The target is a baseplate J/gp47 family protein from Enterobacteriaceae.

Target sequence: SREPMIDYLGELVGVYRLAAQPATTTLQFSVDEALTIDVLIPAGTRVSASDSVIFATDTDVVLKAGLLLVNVTSTCTEPGTAGNGWQPAQVSQLLDEIDNVNLLVSNLMASSGGSEQE

Starting binder sequence: DDDELVEFTLSEFNLANDNESVSPEEQRKIREVVLKLAGADPDGGGEKSLRVSRKTRRFLRFLLQSMAYANSQGEEFTDDSMYEVYRVFFSNQ

All structures and binding effects described here are computed predictions, not measurements.

## Candidate 1

Q: In the starting binder, the current lead, Gln65 and Tyr69 lie on helix 3. Gln65 packs against target Gln28 and Leu69, and Tyr69 against target Met109, while Arg87 on helix 4 has no lasting contact. Is Gln65Asn + Tyr69Phe + Arg87Lys likely to hurt the interaction?

A: Yes, it is predicted to hurt. No reliable binding arrangement emerges, so the loss cannot be traced to any one of these conservative edits.

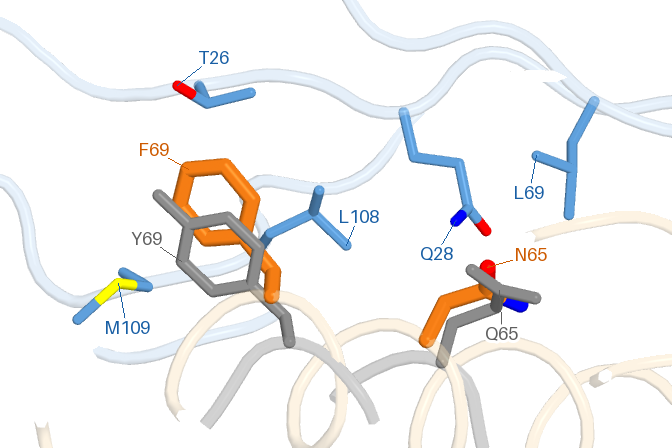
Gln65Asn and Tyr69Phe near target Gln28, Leu69 and Met109, with old side chains in gray, new ones in orange and target residues in blue. Each close-up shows one of several predicted models, with close polar atoms joined by dashes; only those that persist from model to model count as bonds in the text.

## Candidate 2

Q: Binder Phe62, on helix 3, rests against target Pro88, Ala89, Ser106, Asn107 and Leu108. Assess whether Phe62Lys + Gln65Ile + Tyr69His, which also alters the contacts with target Gln28, Leu69 and Met109, is likely to gain or lose affinity.

A: Likely to lose affinity. The binder's placement becomes uncertain. A charged lysine may be a poor substitute for a well-packed ring, though the other edits could contribute.

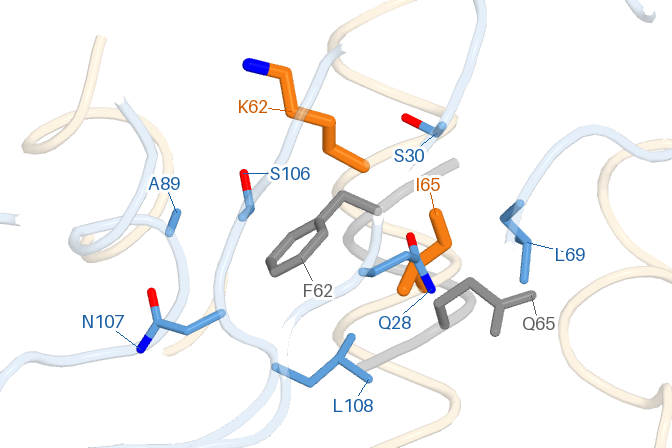
Phe62Lys and Gln65Ile, overlaid on the earlier pose, near target Gln28, Leu69, Ala89 and Leu108.

## Candidate 3

Q: On binder helix 3, Arg57 and Arg61 hydrogen-bond to the backbone of target Asp32, and Arg57 forms a salt bridge with target Glu33. Val88, on helix 4, packs against target Ala89 and Gln90. Label Arg57Lys + Arg61His + Val88Leu as gain, loss or neutral for binding.

A: A predicted loss, without a dependable pose. Weaker bonding to the target's acidic loop is a plausible cause. The starting binder remains the current lead.

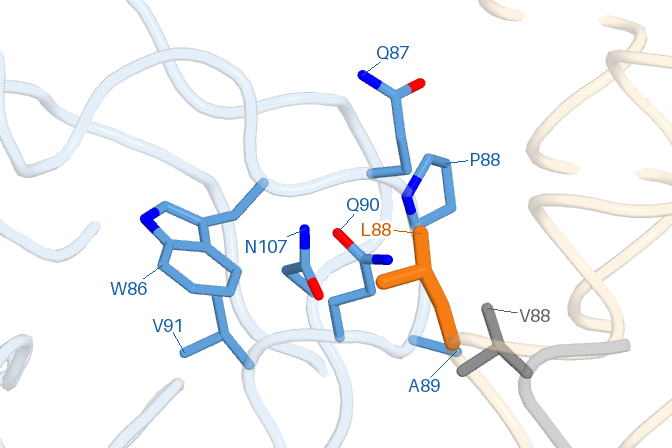
Val88Leu, overlaid on the earlier pose, near target Pro88, Ala89 and Gln90.

## Candidate 4

Q: Would Val88Asn alone, replacing the binder valine that lies against target Ala89 and Gln90, be likely to hurt the interaction?

A: No, it should actually help. Asn88 keeps that packing and hydrogen-bonds to the backbone of target Pro88, while binder Asn92 gains a bond to the backbone of target Ala89. A small amide probably suits this loop because it can pair with exposed backbone groups, which valine's side chain cannot. This becomes the current lead.

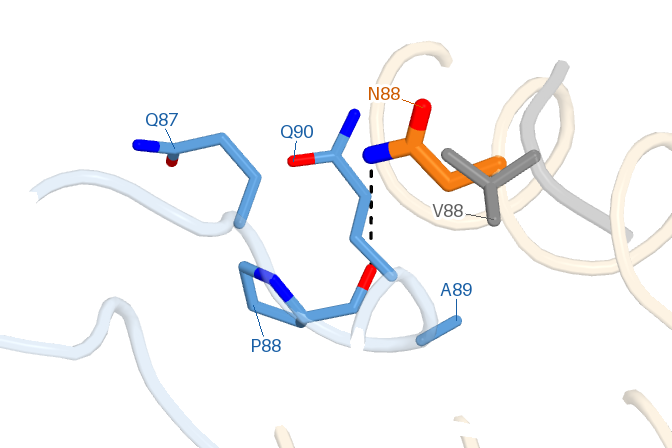
Val88Asn beside target Gln87, Pro88, Ala89 and Gln90.

## Candidate 5

Q: Binder Leu15, on helix 1, grazes target Leu67, and loop residue Glu20 has no regular contact. Ser66, on helix 3, hydrogen-bonds to the backbone of target Leu108. Is Leu15Phe + Glu20Leu + Ser66Ala likely to gain or lose affinity?

A: Likely to gain affinity. Yet Phe15 and Leu20 make no sustained contact, and Ala66 only brushes target Leu108, so the contacts do not explain the gain. Alanine might steady the helix. All three edits enter the current lead.

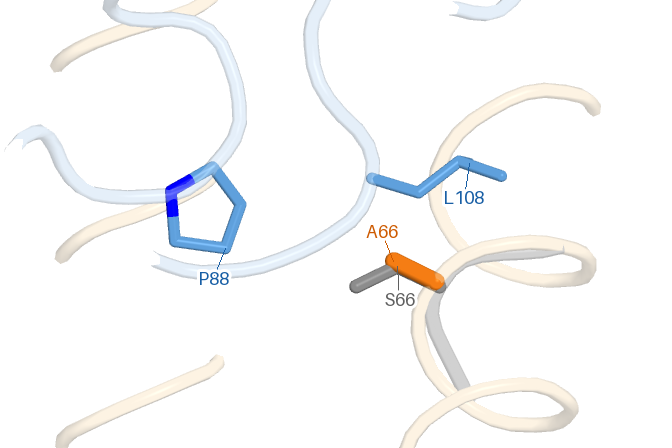
Ser66Ala near target Pro88 and Leu108.

## Candidate 6

Q: Binder Asn92, on helix 4, now lightly touches target Ala89, Gln90 and Ser92. Is Asn92Gln a gain, a loss or neutral?

A: Neutral, by prediction. The longer amide packs against target Ser92 and hydrogen-bonds to target Ser92 and Gln93, but the binder's own Gln93 loses its bond to target Ser106. These changes may cancel out, and the edit is not kept.

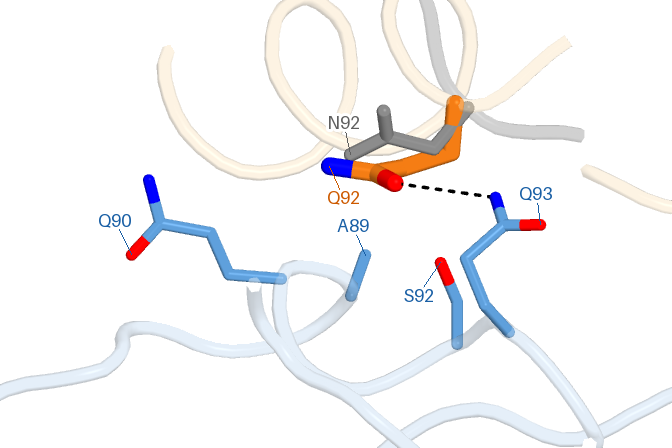
Asn92Gln near target Ala89, Gln90, Ser92 and Gln93.

## Candidate 7

Q: Binder Asn17, on helix 1, skims target Leu69, Val70 and Asn71. Arg61 bonds to the backbone of target Asp32 and packs against target Leu68, while Gln65 meets target Gln28 and Leu69. Could you say whether Asn17Asp + Arg61Lys + Gln65Arg is likely to hurt?

A: Yes, it likely hurts badly. No convincing complex is predicted. New charges at binder positions 17 and 65 may sit poorly against this uncharged patch, but neither is tested alone.

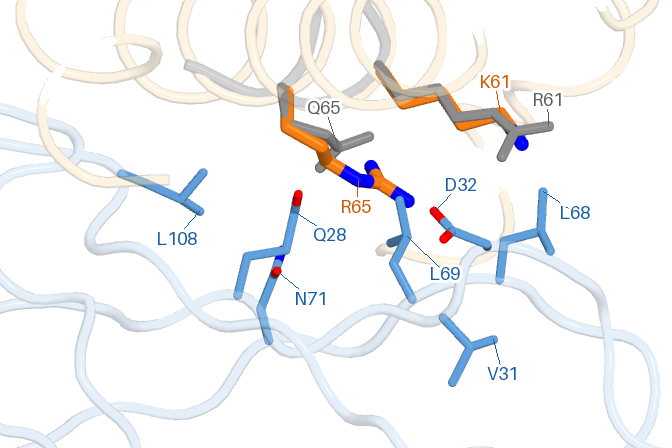
Gln65Arg and Arg61Lys near target Gln28, Asp32, Leu68 and Leu69.

## Candidate 8

Q: Binder Arg57 engages the backbone of target Asp32 and the charge of target Glu33. Assess whether Arg57Lys alone is likely to gain or lose affinity.

A: Likely to lose affinity. Lys57 holds no stable contact despite keeping the positive charge. Arginine's longer reach and broad guanidinium group probably let it bridge both partners. Arg57 stays.

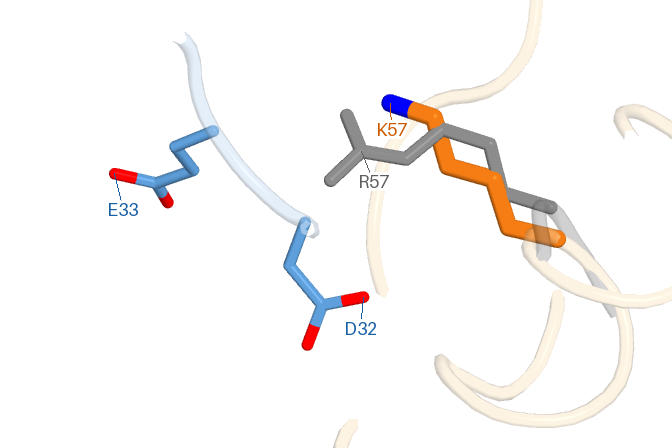
Arg57Lys beside target Asp32 and Glu33.

## Candidate 9

Q: Binder Arg54, on helix 3, packs against target Asp32 and pairs with target Glu33. Asn17 brushes target residues 69 to 71, and Gln65 lies against target Gln28 and Leu69. Label Asn17Met + Arg54Lys + Gln65Asn as gain, loss or neutral.

A: A predicted gain, giving a new current lead. Asn65 hydrogen-bonds to target Gln28 and Asn71 and packs against target Leu69 and Leu108. Binder Tyr69 adds a bond to target Thr26 and packing against target Thr26 and Leu108. Met17 has no steady partner, Lys54 retains only the packing, and binder Glu84 leaves target Gln87.

The shorter amide may let helix 3 settle against the target's strands. However, Gln65Asn also appears in candidate 1, so its value may depend on the accompanying residues.

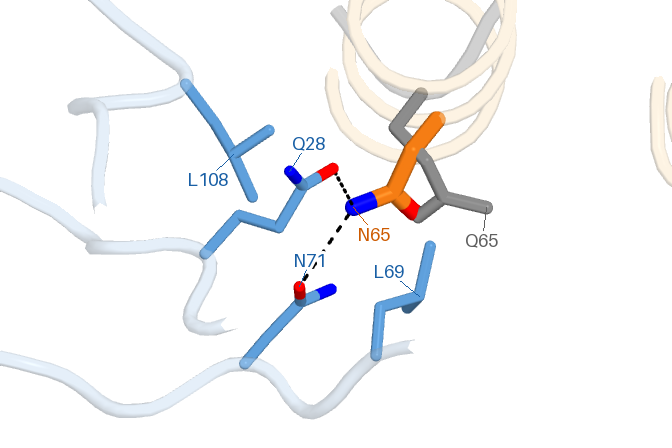
Gln65Asn among target Gln28, Leu69, Asn71 and Leu108.

## Candidate 10

Q: Binder Leu35 (helix 2), Gly45 (a loop) and Leu50 (strand 2) have no persistent target contacts. Is Leu35Val + Gly45Ala + Leu50Val likely to hurt the interaction?

A: Yes, it likely does. The replacements make no steady contact either, so the interface offers no explanation. The binder's own fold may be less well supported.

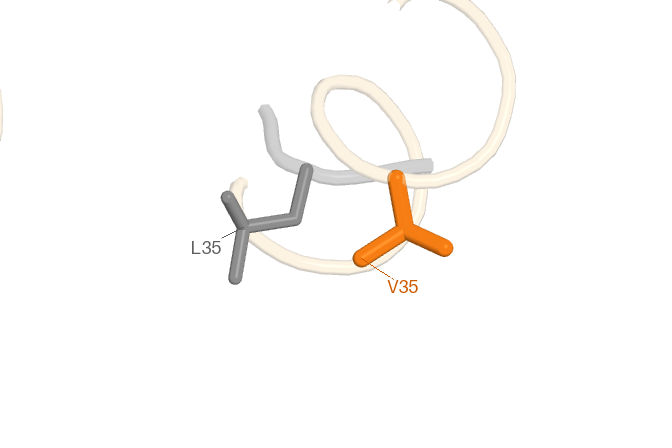
Leu35Val, with no target residue near enough to be shown.

## Candidate 11

Q: Binder Arg58, on helix 3, forms a salt bridge with target Asp32 and packs against it and target Leu104. Tyr69 contacts target Thr26, Leu108 and Met109, and loop residue Gln93 hydrogen-bonds to target Ser92. Should Arg58Glu + Tyr69Arg + Gln93Val gain or lose affinity?

A: It is likely to lose a great deal, and no trustworthy pose is found. Glu58 would be expected to repel target Asp32, while Arg69 would bring charge to a largely nonpolar patch.

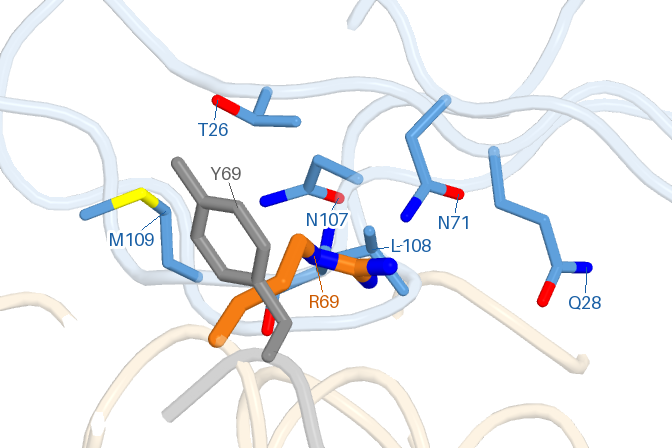
Tyr69Arg, overlaid on the earlier pose, near target Thr26, Leu108 and Met109.

## Candidate 12

Q: Binder Arg61 contacts target Asp32 and Leu68, Tyr69 covers target Thr26, Leu108 and Met109, and Gln93 bonds to target Ser92. Is Arg61Tyr + Tyr69Gln + Gln93Asn a gain, a loss or neutral?

A: Predicted neutral, so the current lead stands. Tyr61 packs against target Leu68 and Leu69, Gln69 keeps only target Met109, and Asn93 grazes target Leu104.

Binder Lys54 takes over the salt bridge to target Glu33 from Arg57, which now leans on target Leu68. Arg58 shifts its packing from target Asp32 to Ser30, and Asn65 loses its bond to target Gln28. The new contacts seem to offset the lost ones.

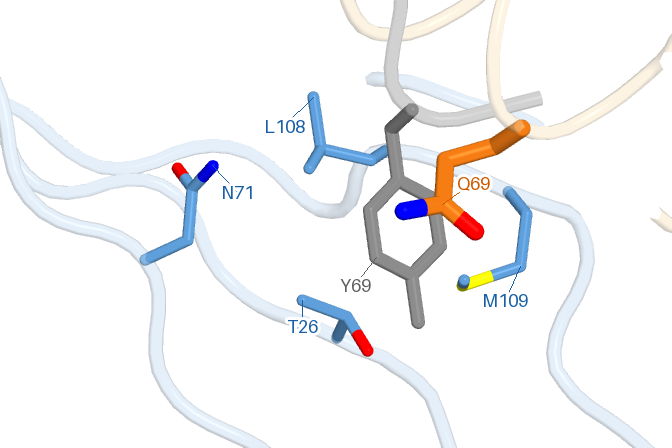
Tyr69Gln near target Thr26, Asn71, Leu108 and Met109.

## Candidate 13

Q: Binder Arg58 and Arg61 both engage target Asp32, and Gln93 bonds to target Ser92. Would Arg58Glu + Arg61Glu + Gln93Ile be likely to hurt the interaction?

A: Yes, severely, according to the prediction, which leaves the binder without a settled position. Repulsion between the new glutamates and the target's acidic loop is the likeliest reason.

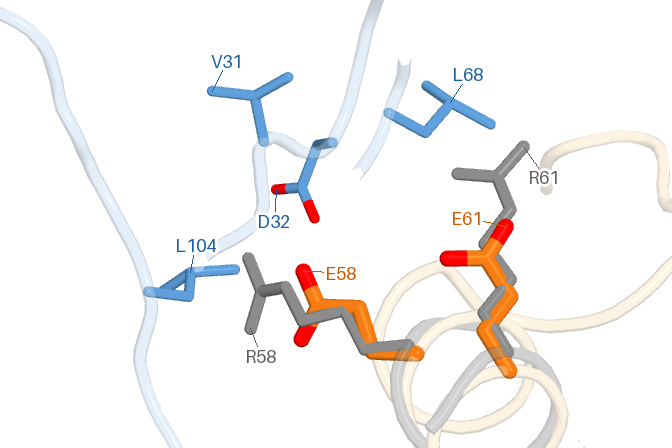
Arg61Glu and Arg58Glu, overlaid on the earlier pose, near target Asp32, Leu68 and Leu104.

## Candidate 14

Q: Binder Phe62 spans target Pro88, Ala89 and residues 106 to 108. Asn65 bonds to target Gln28 and Asn71, and Asn88 to the backbone of target Pro88. Assess the likely change in affinity for Phe62Leu + Asn65Gln + Asn88Arg.

A: Likely a large loss. Leu62 reaches only target Ala89 and Ser106. Gln65 packs against target Gln28 and Leu69, and Arg88 against target Gln87 and Gln90, but neither keeps its predecessor's hydrogen bonding. Binder Lys54 and Arg58 also stop packing against target Asp32, and Arg61 against target Leu68. A smaller central side chain and longer polar ones probably loosen the fit together.

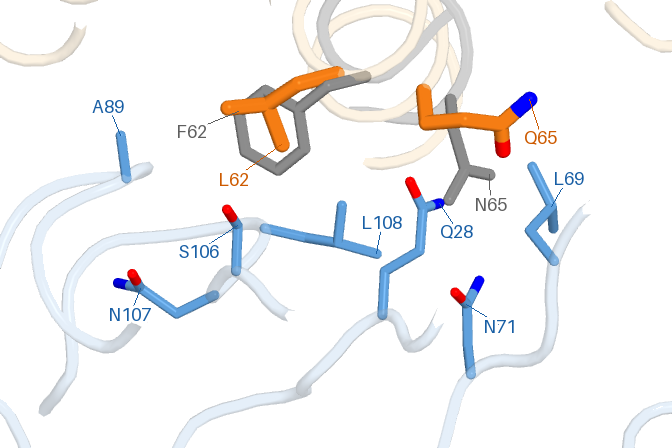
Phe62Leu and Asn65Gln near target Gln28, Asn71, Ala89, Ser106 and Leu108.

## Candidate 15

Q: Binder Arg57 and Arg58 form salt bridges with target Glu33 and Asp32 respectively, and Gln93 bonds to target Ser92. Label Arg57Trp + Arg58Pro + Gln93Asn as gain, loss or neutral.

A: A large predicted loss, with no credible pose. Neither tryptophan nor proline can form a salt bridge, and proline may distort helix 3 here. Gln93Asn is a weaker suspect, since candidate 12 tolerates it.

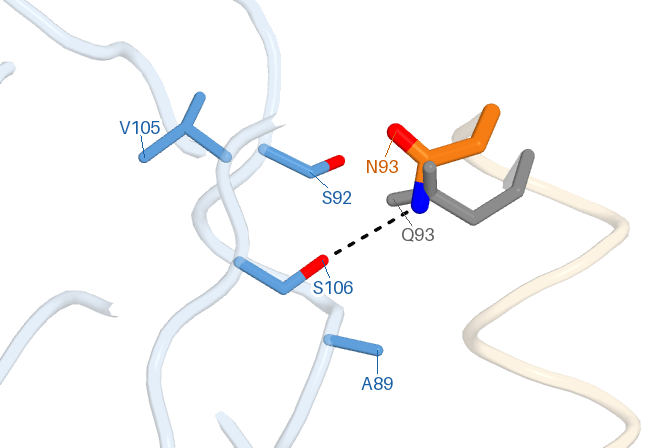
Gln93Asn near target Ala89, Ser92, Val105 and Ser106.

## Candidate 16

Q: Is Arg57Leu alone, at the binder position facing target Asp32 and Glu33, likely to hurt the interaction?

A: Yes, it likely hurts. Leu57 finds no lasting partner, binder Lys54 stops packing against target Asp32, and Asn88 loses its bond to target Pro88. As with lysine, the likely cause is the missing guanidinium group.

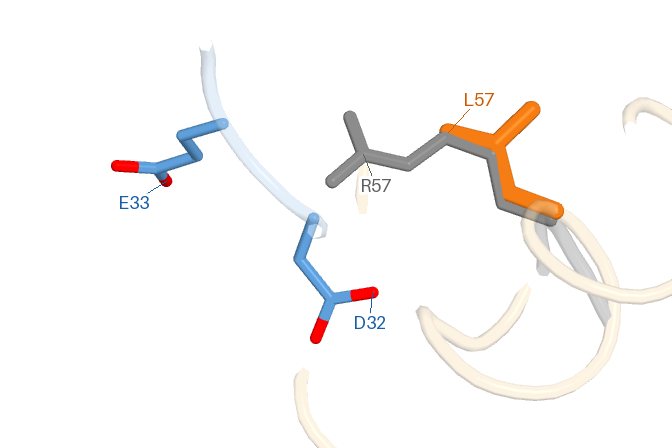
Arg57Leu beside target Asp32 and Glu33.

## Candidate 17

Q: Binder Arg58 contacts target Asp32 and Leu104, Asn88 contacts target Pro88 and Gln90, and Gln93 bonds to target Ser92. Is Arg58Leu + Asn88Asp + Gln93Glu likely to gain or lose affinity?

A: Likely to lose heavily, and the binding geometry is unresolved. Leucine cannot pair with target Asp32, and aspartate's side chain cannot donate a hydrogen bond to a backbone carbonyl. Either could matter, as could the added negative charge.

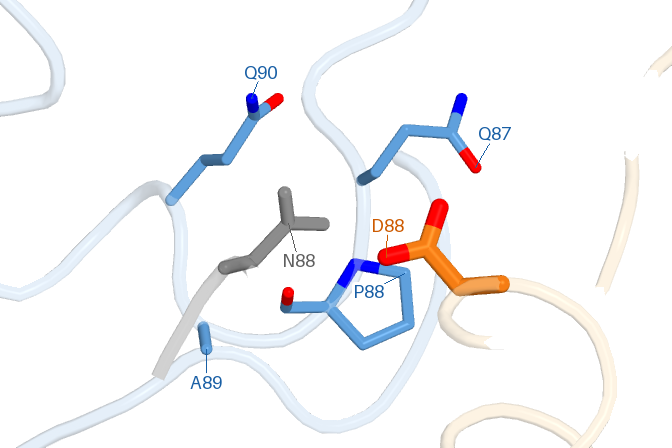
Asn88Asp, overlaid on the earlier pose, near target Pro88, Ala89 and Gln90.

## Candidate 18

Q: Binder Tyr69 hydrogen-bonds to target Thr26 and packs against it, Leu108 and Met109. Leu64 (helix 3) and Tyr86 (helix 4) have no regular target contact. Label Leu64Pro + Tyr69Leu + Tyr86Lys as gain, loss or neutral.

A: A predicted gain, and all three edits are kept. Leu69 preserves the packing without the hydrogen bond, while Pro64 and Lys86 have no steady partners. Binder Glu12 gains packing against target Leu68, Asn88 regains target Ala89, and Gln93 bonds to the backbone of target Val105. Phe62 leaves target Pro88 and Ala89, and Arg58 loses its packing against target Asp32.

Leucine plausibly suits the nonpolar patch, and proline, usually a helix breaker, may shift helix 3. No single edit can be credited.

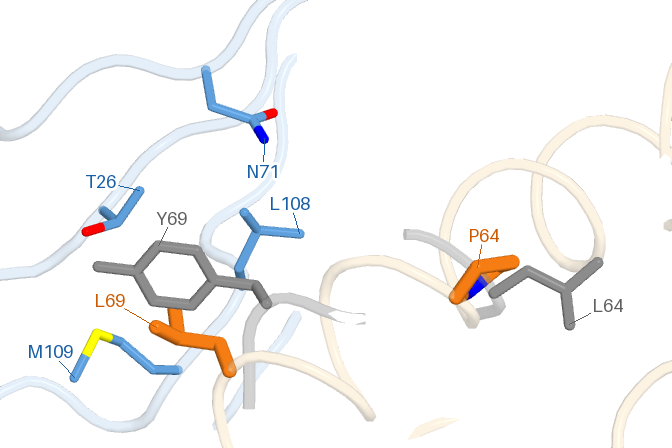
Tyr69Leu and Leu64Pro, with target Thr26, Asn71, Leu108 and Met109.

## What the predictions favor

Candidate 18 is the best design overall, with a confidently modelled interface and far better predicted binding than the start. It carries Leu15Phe + Asn17Met + Glu20Leu + Arg54Lys + Leu64Pro + Gln65Asn + Ser66Ala + Tyr69Leu + Tyr86Lys + Val88Asn.

Final binder sequence: DDDELVEFTLSEFNFAMDNLSVSPEEQRKIREVVLKLAGADPDGGGEKSLRVSKKTRRFLRFLPNAMALANSQGEEFTDDSMYEVKRNFFSNQ

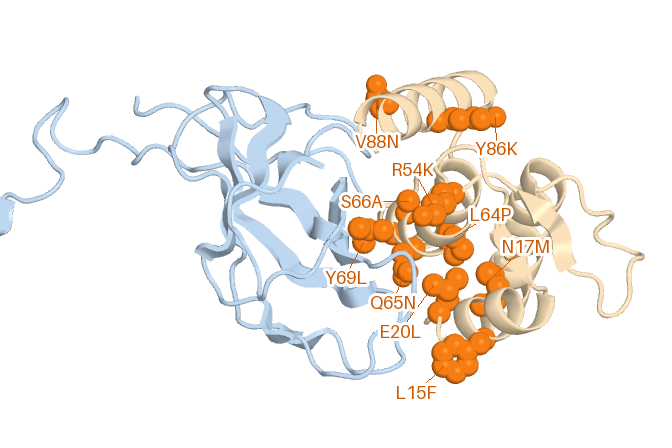
The final complex, with the target in pale blue, the binder in pale orange and side chains that differ from the start as orange spheres.

Helix 3 carries most of the interface. The predictions favor arginine at binder positions 57 and 58, facing target Asp32 and Glu33. The evidence is direct at 57, whereas 58 changes only alongside other edits. Arg61 engages the same loop, though tyrosine is tolerated there in one combination.

Further along, they favor a large aromatic at binder position 62 against target residues 106 to 108, a compact asparagine at 65 against target Leu108, and leucine at 69 against target Thr26, Leu108 and Met109, all inferred from grouped edits. On helix 4, asparagine at 88 beside the target's Pro88 to Gln90 loop is the only edit shown to improve predicted binding alone. Binder Asn92 and Gln93 add hydrogen bonds to the target's backbone.

The predictions argue against acidic residues facing target Asp32, against lysine or leucine at binder position 57, and, less directly, against charged side chains at 62, 65, 69 and 88. Even conservative edits away from the interface can cost predicted affinity.